# Designing a minibinder for the strand face of P-II

A tyrosine sits among the strands of nitrogen regulatory protein P-II from Nitrososphaeria, offering a binder both a ring to lean against and a hydroxyl for hydrogen bonding.

Target sequence: MKNIVLKGLIIYVKENNFNAVKQILIDNQVGGITHFDIMGQGPLDREATERIVQGYKTGEKYTPEFARRTRIETIVDDAKAEVIIDALKKDEHIKGKIFTFNVGESHDL

Starting minibinder, 92 residues: HNNMKYEVNIFLDSSEILEEYTVYLENKDELDELFEILQQENIEERIDELAEFISEHSGEDEDEVREILEEIFIKSPDDGWVFLRIIPLEEQ

This is the structural model for those sequences.
């Protein structure tokens, strides 16, 4: 028996990058893919708002944006996770954020 | 019109923490309130109001929510993300 370390991948990309991400996942034979659209705000969006408030006395403000993205989730072994992350980083058109988390056992129902 | 109800999944993600809360909102005014809270410039006020909002509309413990929000906005300010999935529900 083989000790397999499972990783959860949470991938946030612009909507028009979904098919490219999906193809990378399919090429690496992931077992399943779930996805849905979301609105997202990261640290740079918040940081820009704080600087505007601190730096301007005119009453004009930069409102932080929530951008439309697709959230993609899959669970893979550790070796596939590394390959997938490298492939995503090498694609010059895919921009976004990826988070990983450790997954325990999986069981079929 | 302000009759639409919403399910909103709130993902609070960083390298240290991945959390999700679901709130049920009765109308667009409450959805607008959520966005206004998220745009608050004062970080402490943002955290306080958001923790209260999530607790009120989800039933989650306000102090537990506050701890997560402090991780996102204060402890990991360069890494924390807020993501919203907004699901319009059946109109009345």
């Amino acid at each position: 028996m083989k000790n397999i370390v499972l990783k959860g991948l949470i991938i946030y990309v612009k909507e028009n990058n979904f098919n490219a991400v999906k193809q990378i996942l399919i090429d690496n034979q992931v077992g399943g893919i779930t996805h849905f659209d979301i609105m997202g705000q990261g640290p740079l969006d918040r940081e820009a708002t704080e600087r505007i408030v601190q730096g301007y006395k005119t009453g004009e403000k930069y409102t932080p944006e929530f951008a439309r993205r697709t959230r993609i989730e899959t669970i893979v072994d550790d070796a596939k996770a590394e390959v997938i992350i490298d492939a995503l980083k090498k694609d010059e058109h895919i921009k976004g954020k990826i988070f990983t988390f450790n997954v325990g056992e999986s069981h079929d129902l | 019109h302000n009759n639409m109800k919403y399910e909103v999944n709130i993902f609070l993600d960083s390298s240290e923490i991945l959390e999700e809360y679901t709130v049920y909102l009765e109308n667009k005014d409450e959805l607008d309130e959520l966005f206004e809270i998220l745009q608050q410039e004062n970080i402490e006020e943002r955290i306080d109001e958001l923790a209260e909002f999530i607790s009120e509309h989800s039933g989650e413990d306000e102090d537990e929510v506050r701890e997560i929000l402090e991780e996102i906005f204060i402890k990991s300010p360069d890494d924390g993300w807020v993501f919203l999935r907004i699901i319009p529900l059946e109109e009345q």

Every structure and binding outcome here is computed, and none is measured.

That tyrosine is the target's Tyr12. The binder's third strand runs near it, with Val82 and Leu84 making backbone hydrogen bonds to target Gln41 and Met39. The binder's other strands cover neighbouring side chains, and its first helix meets the target loop carrying Phe66. Each variant adds edits to the incumbent, the best binder so far, and is compared with it.

## The rim and the central strands

Versus the starting design, the E41R variant is probably about as good a binder. Binder Glu41, in a loop, only brushes target Val53, and the arginine only brushes target Tyr62. So marginal a position seems to tolerate either charge. The starting design stays.

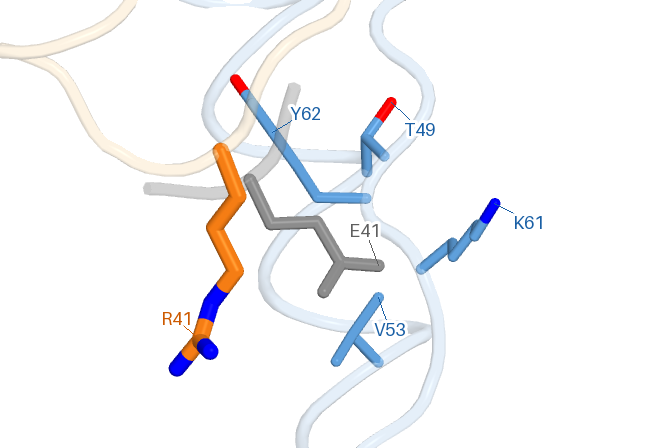
E41R is shown with the old side chain in gray, the new one in orange, and target Thr49, Val53, Lys61 and Tyr62 in blue. Here and below, any dashes link polar atoms that lie close in one sampled model; the text goes by what most predictions agree on, which may be fewer bonds.

Given F11Y+S15N, predicted binding drops sharply. Binder Phe11, on the first strand, rests against target Phe36 and Arg71, while loop residue Ser15 grazes target Phe99. The variant cannot be placed reliably. The added hydroxyl at position 11 may fit poorly, but either edit could be responsible, and both are discarded.

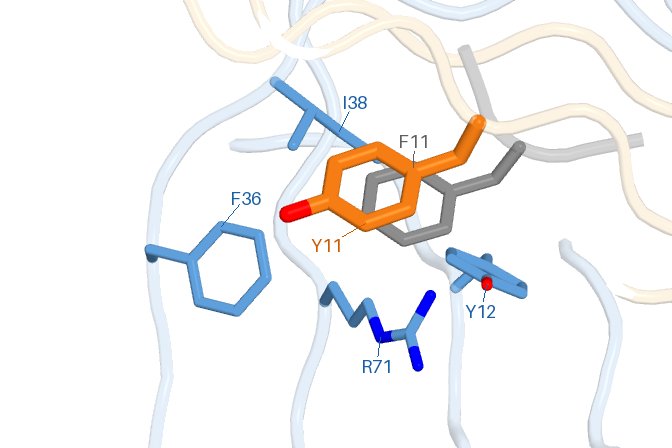
F11Y is shown with target Tyr12, Phe36, Ile38 and Arg71.

In the Q39E+F83L variant, the modelled hold on the target is much stronger, making this the incumbent. In the first helix, Gln39 touches target Pro64, and glutamate reaches Thr63 as well. On the third strand, leucine keeps the contacts Phe83 makes with target Tyr12, Ile38 and Gly40.

Elsewhere, binder Phe11 picks up target Ile38, and binder Asp13 forms a salt bridge with target Arg71. A smaller residue at 83 may let the strands settle closer, though the two edits cannot be credited separately.

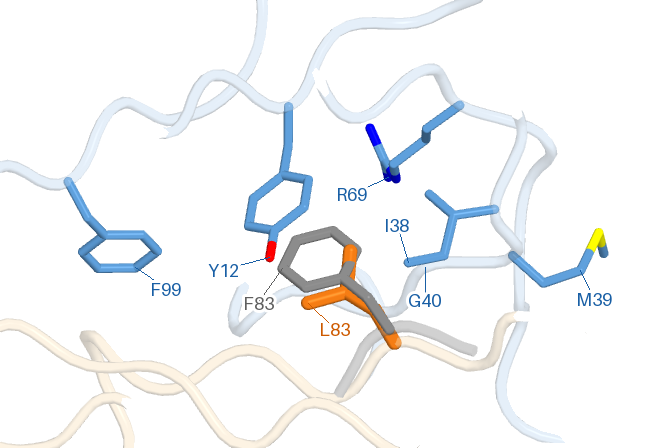
F83L is shown among target Tyr12, Ile38, Met39, Gly40, Arg69 and Phe99.

D13F+L83N leaves a far weaker predicted binder and is dropped. Binder Asp13 hydrogen bonds to target Tyr12, pairs with Arg71 and lies against Phe99, while binder Leu83 covers a largely nonpolar patch. No dependable complex emerges. Phenylalanine cannot make the aspartate's polar bonds, and asparagine is costly to bury without partners, so either could hurt.

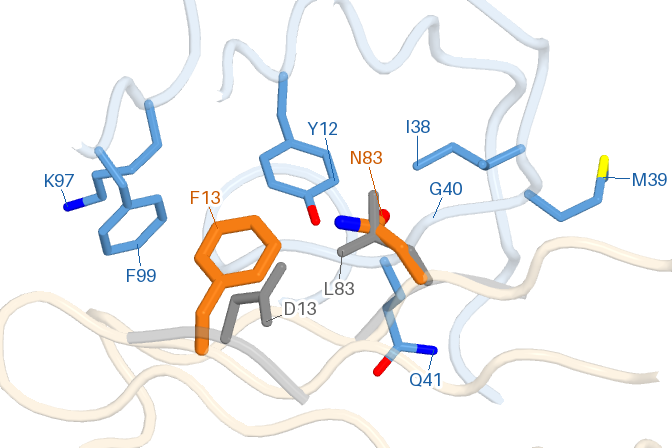
D13F and L83N are shown with target residues including Tyr12, Ile38, Gly40 and Phe99.

## Around the target's Phe36 and Phe99

Against the incumbent, R85F is probably the weaker binder by a wide margin. Binder Arg85, on the third strand, lies along target Phe36 and Ile38. Those neighbours might seem to suit phenylalanine, yet the variant's placement is uncertain. Perhaps a flexible chain with a water-facing tip fits where a rigid ring cannot. Arg85 stays.

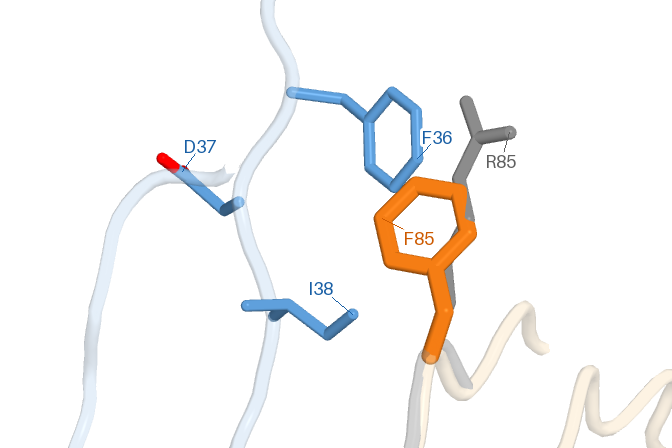
R85F is overlaid on the incumbent's pose beside target Phe36, Asp37 and Ile38.

With F11L, computed binding falls steeply. The binder's ring contacts target Phe36, Ile38 and Arg71, whereas the leucine variant has no trustworthy docking arrangement. Hydrophobicity alone seems insufficient: a flat aromatic face probably suits the neighbouring ring and arginine better. Phe11 is retained.

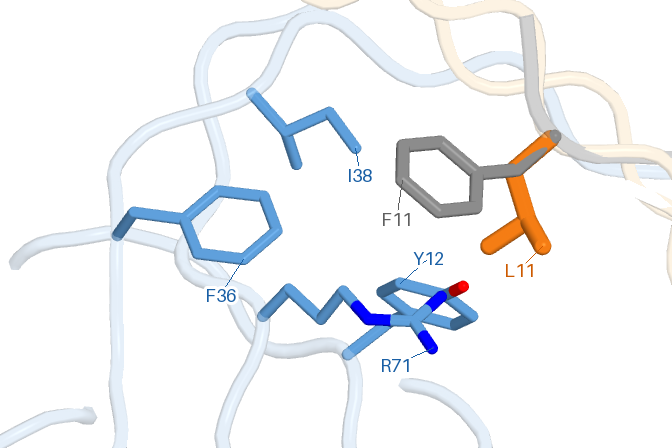
F11L is overlaid on the incumbent's pose with target Tyr12, Phe36, Ile38 and Arg71.

In the F11L+E41V variant, the predicted hold is far weaker. It gives up the same ring, along with the binder glutamate beside target Val53, and its contacts cannot be read reliably. F11L alone is enough for such a loss, and the valine does not rescue it. Neither edit is kept.

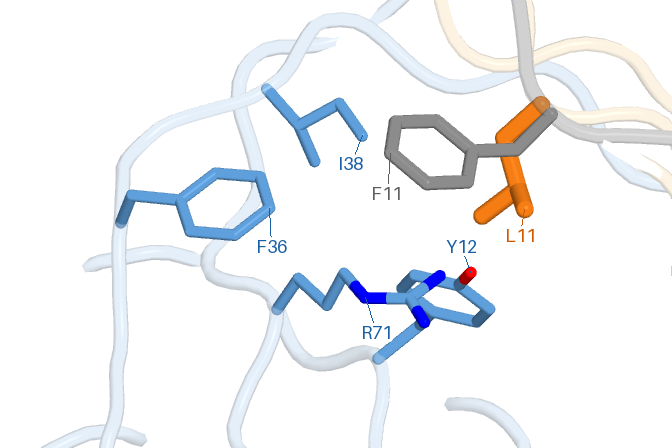
F11L from this variant is laid onto the incumbent's pose near target Tyr12, Phe36, Ile38 and Arg71.

S14V leaves the design a much weaker binder in the prediction and is rejected. Ser14 sits in a binder loop and hardly reaches target Phe99, so the contacts do not explain why the complex becomes uncertain. Branched valine may disturb the turn next to Asp13.

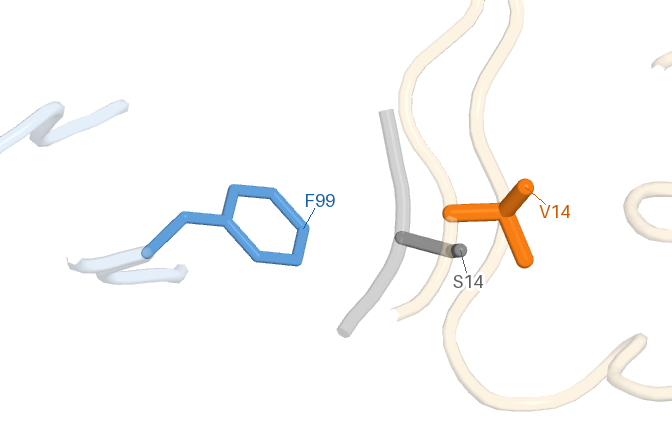
S14V is overlaid on the incumbent's pose beside target Phe99.

## The binder's loops and third strand

Versus the incumbent, E19K+G80A is probably the stronger binder, and both edits carry forward. Position 19, on the second strand, has no consistent target contact with either side chain. Loop position 80 keeps its backbone hydrogen bond to target Arg46, and neighbouring Trp81 gains contact with target Tyr12. Alanine may steady the loop, although an effect of the charge reversal cannot be excluded.

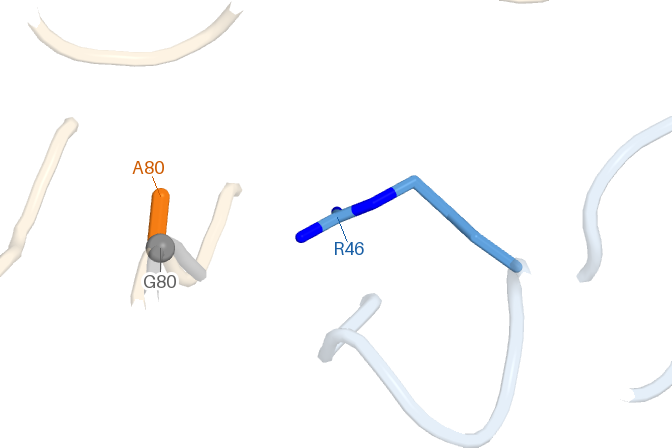
G80A is shown with target Arg46.

Given P77N, modelled binding drops heavily. The backbone of binder Pro77 hydrogen bonds to target Arg46, while asparagine makes no lasting contact. The binder shifts, its Trp81 losing target Gln41 and its Leu84 losing target Phe66. This suggests that a change in the loop can unsettle the adjoining strand. Proline stays.

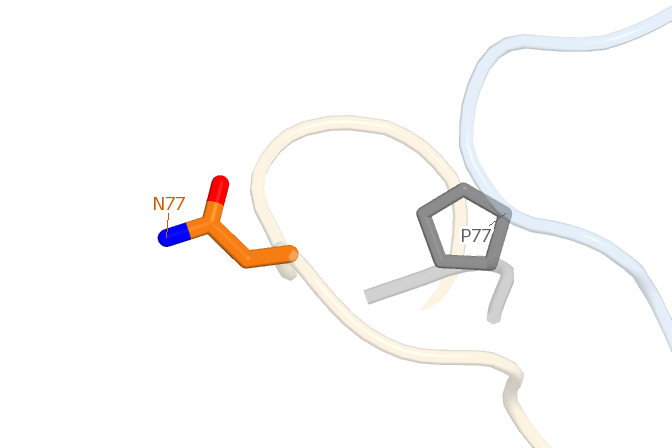
P77N is shown with the old binder laid onto the new pose and no target residue close enough to draw.

In the L38I+L83I variant, the expected hold is much weaker, so the incumbent stands. Binder Leu38 meets target Phe66 from the first helix, and binder Leu83 meets target Tyr12, Ile38 and Gly40. The variant finds no convincing placement. Isoleucine branches closer to the backbone than leucine, which could spoil the fit at either site.

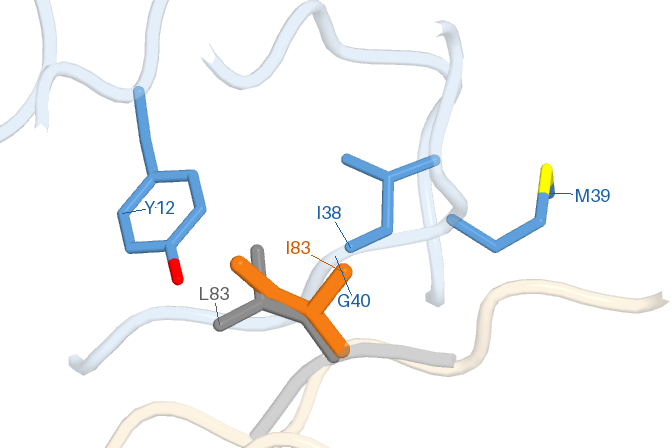
L83I is overlaid on the incumbent's pose with target Tyr12, Ile38, Met39 and Gly40.

Q40H leaves a binder predicted to be about equally good. Neither glutamine nor histidine at this loop position engages the target consistently, which fits the neutral result. The edit is not adopted.

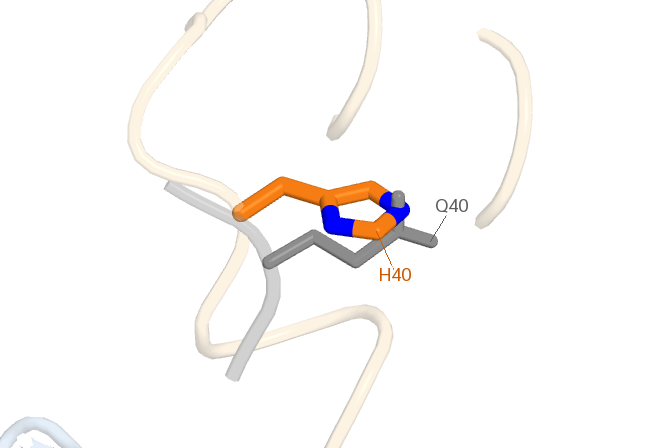
Q40H is shown with no target residue near enough to draw.

Compared with the incumbent, L83A is probably the stronger binder, and it takes over. Alanine still touches target Tyr12 and Ile38 but gives up Gly40, which binder Trp81 now reaches. Binder Phe35 also gains target Met39. In exchange, binder Phe11 and Arg85 lose target Ile38, and Trp81 loses target Gly96.

This edit comes alone, so it earns the credit. A plausible reading is that a small side chain lets its neighbours seat better, which outweighs the lost contacts.

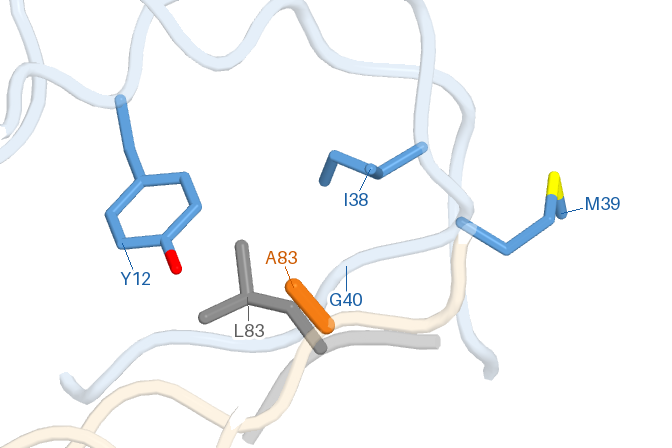
L83A is shown with target Tyr12, Ile38, Met39 and Gly40.

## The tryptophan pocket and the target's Phe66

With F35I+W81D, predicted binding plunges, and the pair is discarded. Binder Trp81 nests among target Tyr12, the stretch from Gly40 to Pro43, Arg69, Lys97 and Phe99. Binder Phe35 rests on target Met39 and Phe66. The variant gives no reliable complex. Even with positive charges nearby, aspartate is unlikely to replace a broad indole ring, though the helix edit may contribute too.

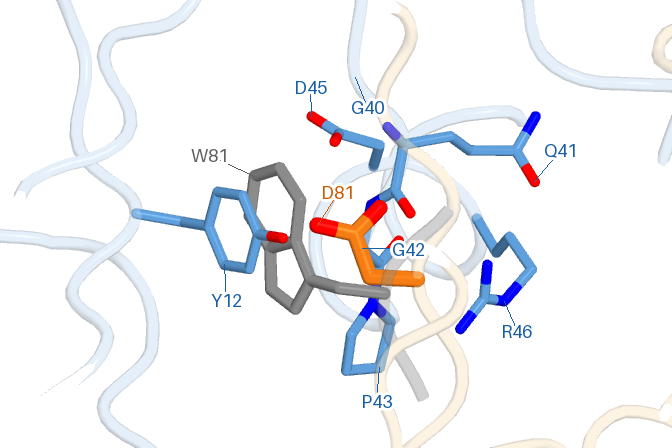
W81D is overlaid on the incumbent's pose with target Tyr12, Gly40 to Pro43, Asp45 and Arg46.

In the F35Y+L84I variant, the computed hold is essentially unchanged. Binder Tyr35 only skims target Met39, where phenylalanine lies against both Met39 and Phe66. Binder Ile84 preserves leucine's backbone bond to Met39 and its contact with Phe66. With the strand pairing intact, this region appears to tolerate conservative changes. The incumbent remains.

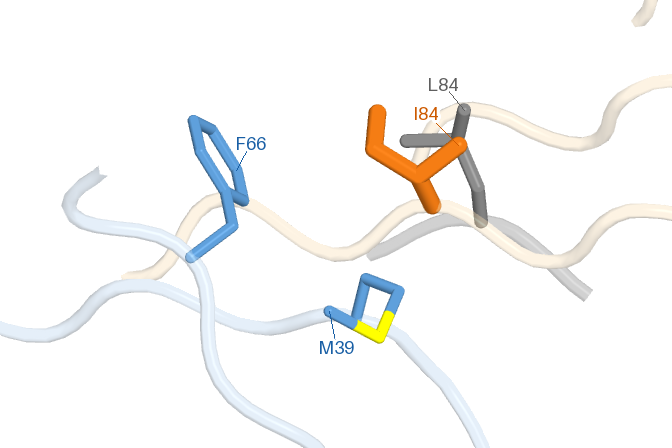
L84I is shown with target Met39 and Phe66.

## Between the target's Tyr12 and Arg46

A80G+A83F leaves a far weaker binder in the model and is not kept. Both edits restore starting residues. Gly80 retains the backbone bond to target Arg46, and Phe83 adds target Gly40 to its contacts with Tyr12 and Ile38.

However, binder Leu18, Phe35 and Trp81 lose target Ile10, Met39 and Tyr12, respectively. Binder Phe73 now touches target Arg46, and the binder's own Arg46 comes near that same positive side chain. A bulky ring wedging the interface would fit these changes, but so might a looser loop.

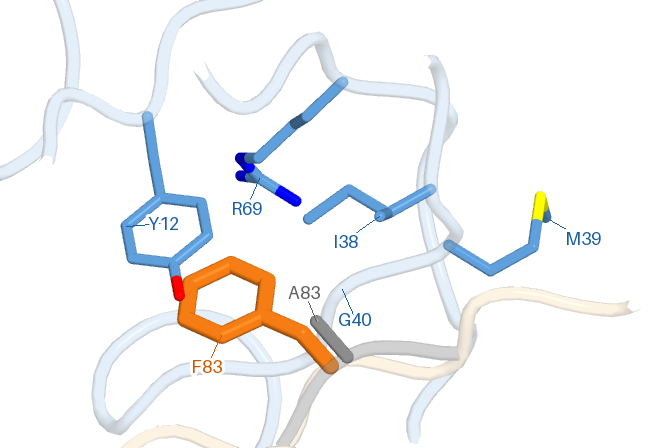
A83F is shown with target Tyr12, Ile38, Met39, Gly40 and Arg69.

Versus the incumbent, P77K is probably an equally good binder, and proline is retained. Lysine keeps the backbone hydrogen bond to target Arg46 that asparagine loses. What seems to matter is a loop shape that presents this bond, which does not require the proline ring.

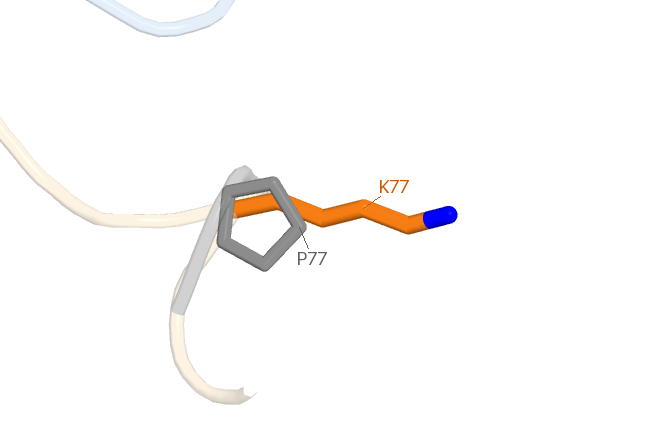
P77K is shown with no target residue within drawing range.

Given D13K+A83F, expected binding falls a long way, and the variant is set aside. Its position on the target is unresolved. Lysine replaces the binder aspartate that bonds to target Tyr12 and Arg71, potentially turning attraction into repulsion. Phenylalanine also restores bulk beside target Tyr12 and Ile38, so the loss cannot be assigned to charge alone.

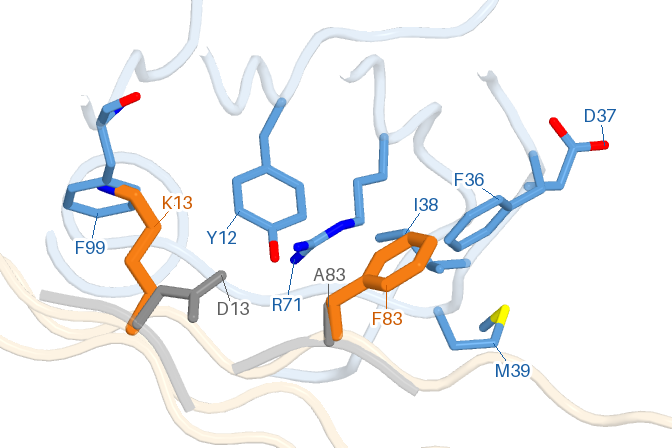
D13K and A83F are overlaid on the incumbent's pose with target residues including Tyr12, Ile38, Arg71 and Phe99.

In the S15W+A80F variant, the predicted hold is weaker, so neither edit is kept. Binder Trp15 makes no more than serine's glancing contact with target Phe99. Binder Phe80 keeps the backbone bond to target Arg46 and also leans against that residue, while binder Glu41 gains target Tyr62. Yet binder Pro77 loses its bond to target Arg46, and binder Leu84 loses target Phe66. Added bulk at one or both sites may displace more useful contacts than it creates.

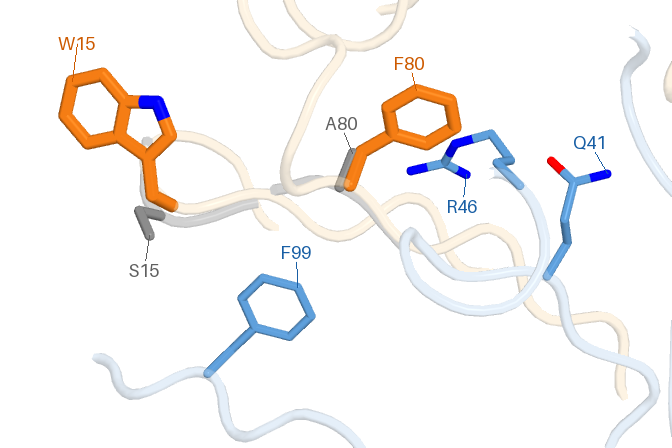
S15W and A80F are shown with target Gln41, Arg46 and Phe99.

## The whole interface

The best design carries E19K+Q39E+G80A+F83A relative to the start. It is predicted to bind far better, with a confidently modelled interface.

Final sequence: HNNMKYEVNIFLDSSEILKEYTVYLENKDELDELFEILEQENIEERIDELAEFISEHSGEDEDEVREILEEIFIKSPDDAWVALRIIPLEEQ

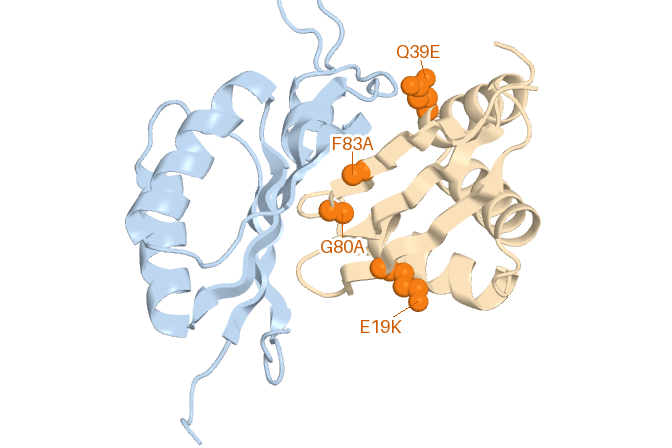
The final complex is shown with the target in pale blue, the binder in pale orange, and side chains that differ from the start as orange spheres.

The predictions favor a binder strand that pairs with target Gln41 and Met39 through the backbone of positions 82 and 84. On that strand, they favor tryptophan at 81 to fill the broad pocket, a small alanine at 83 against target Tyr12 and Ile38, and arginine over phenylalanine at 85. Alongside it, binder Phe11 supplies an aromatic face to target Phe36 and Arg71, and binder Asp13 supplies a carboxylate to target Tyr12 and Arg71.

Around that core, the favored design has nonpolar side chains at 35, 38 and 84 against target Phe66, with Glu39 beside target Thr63. Its loop offers backbone bonds to target Arg46 from proline at 77, where lysine also serves, and alanine at 80. Binder Leu18 covers target Ile10, Phe99 and Phe101, and binder Asp79 pairs with target Lys97, though no variant tests either position.

Single edits argue against leucine at 11, valine at 14 and asparagine at 77. With less certainty, paired edits argue against bulky rings at 80 or 83 and against replacing Asp13 or Trp81. Overall, the predictions favor side chains that leave room for the paired strand and its tryptophan to settle against the target.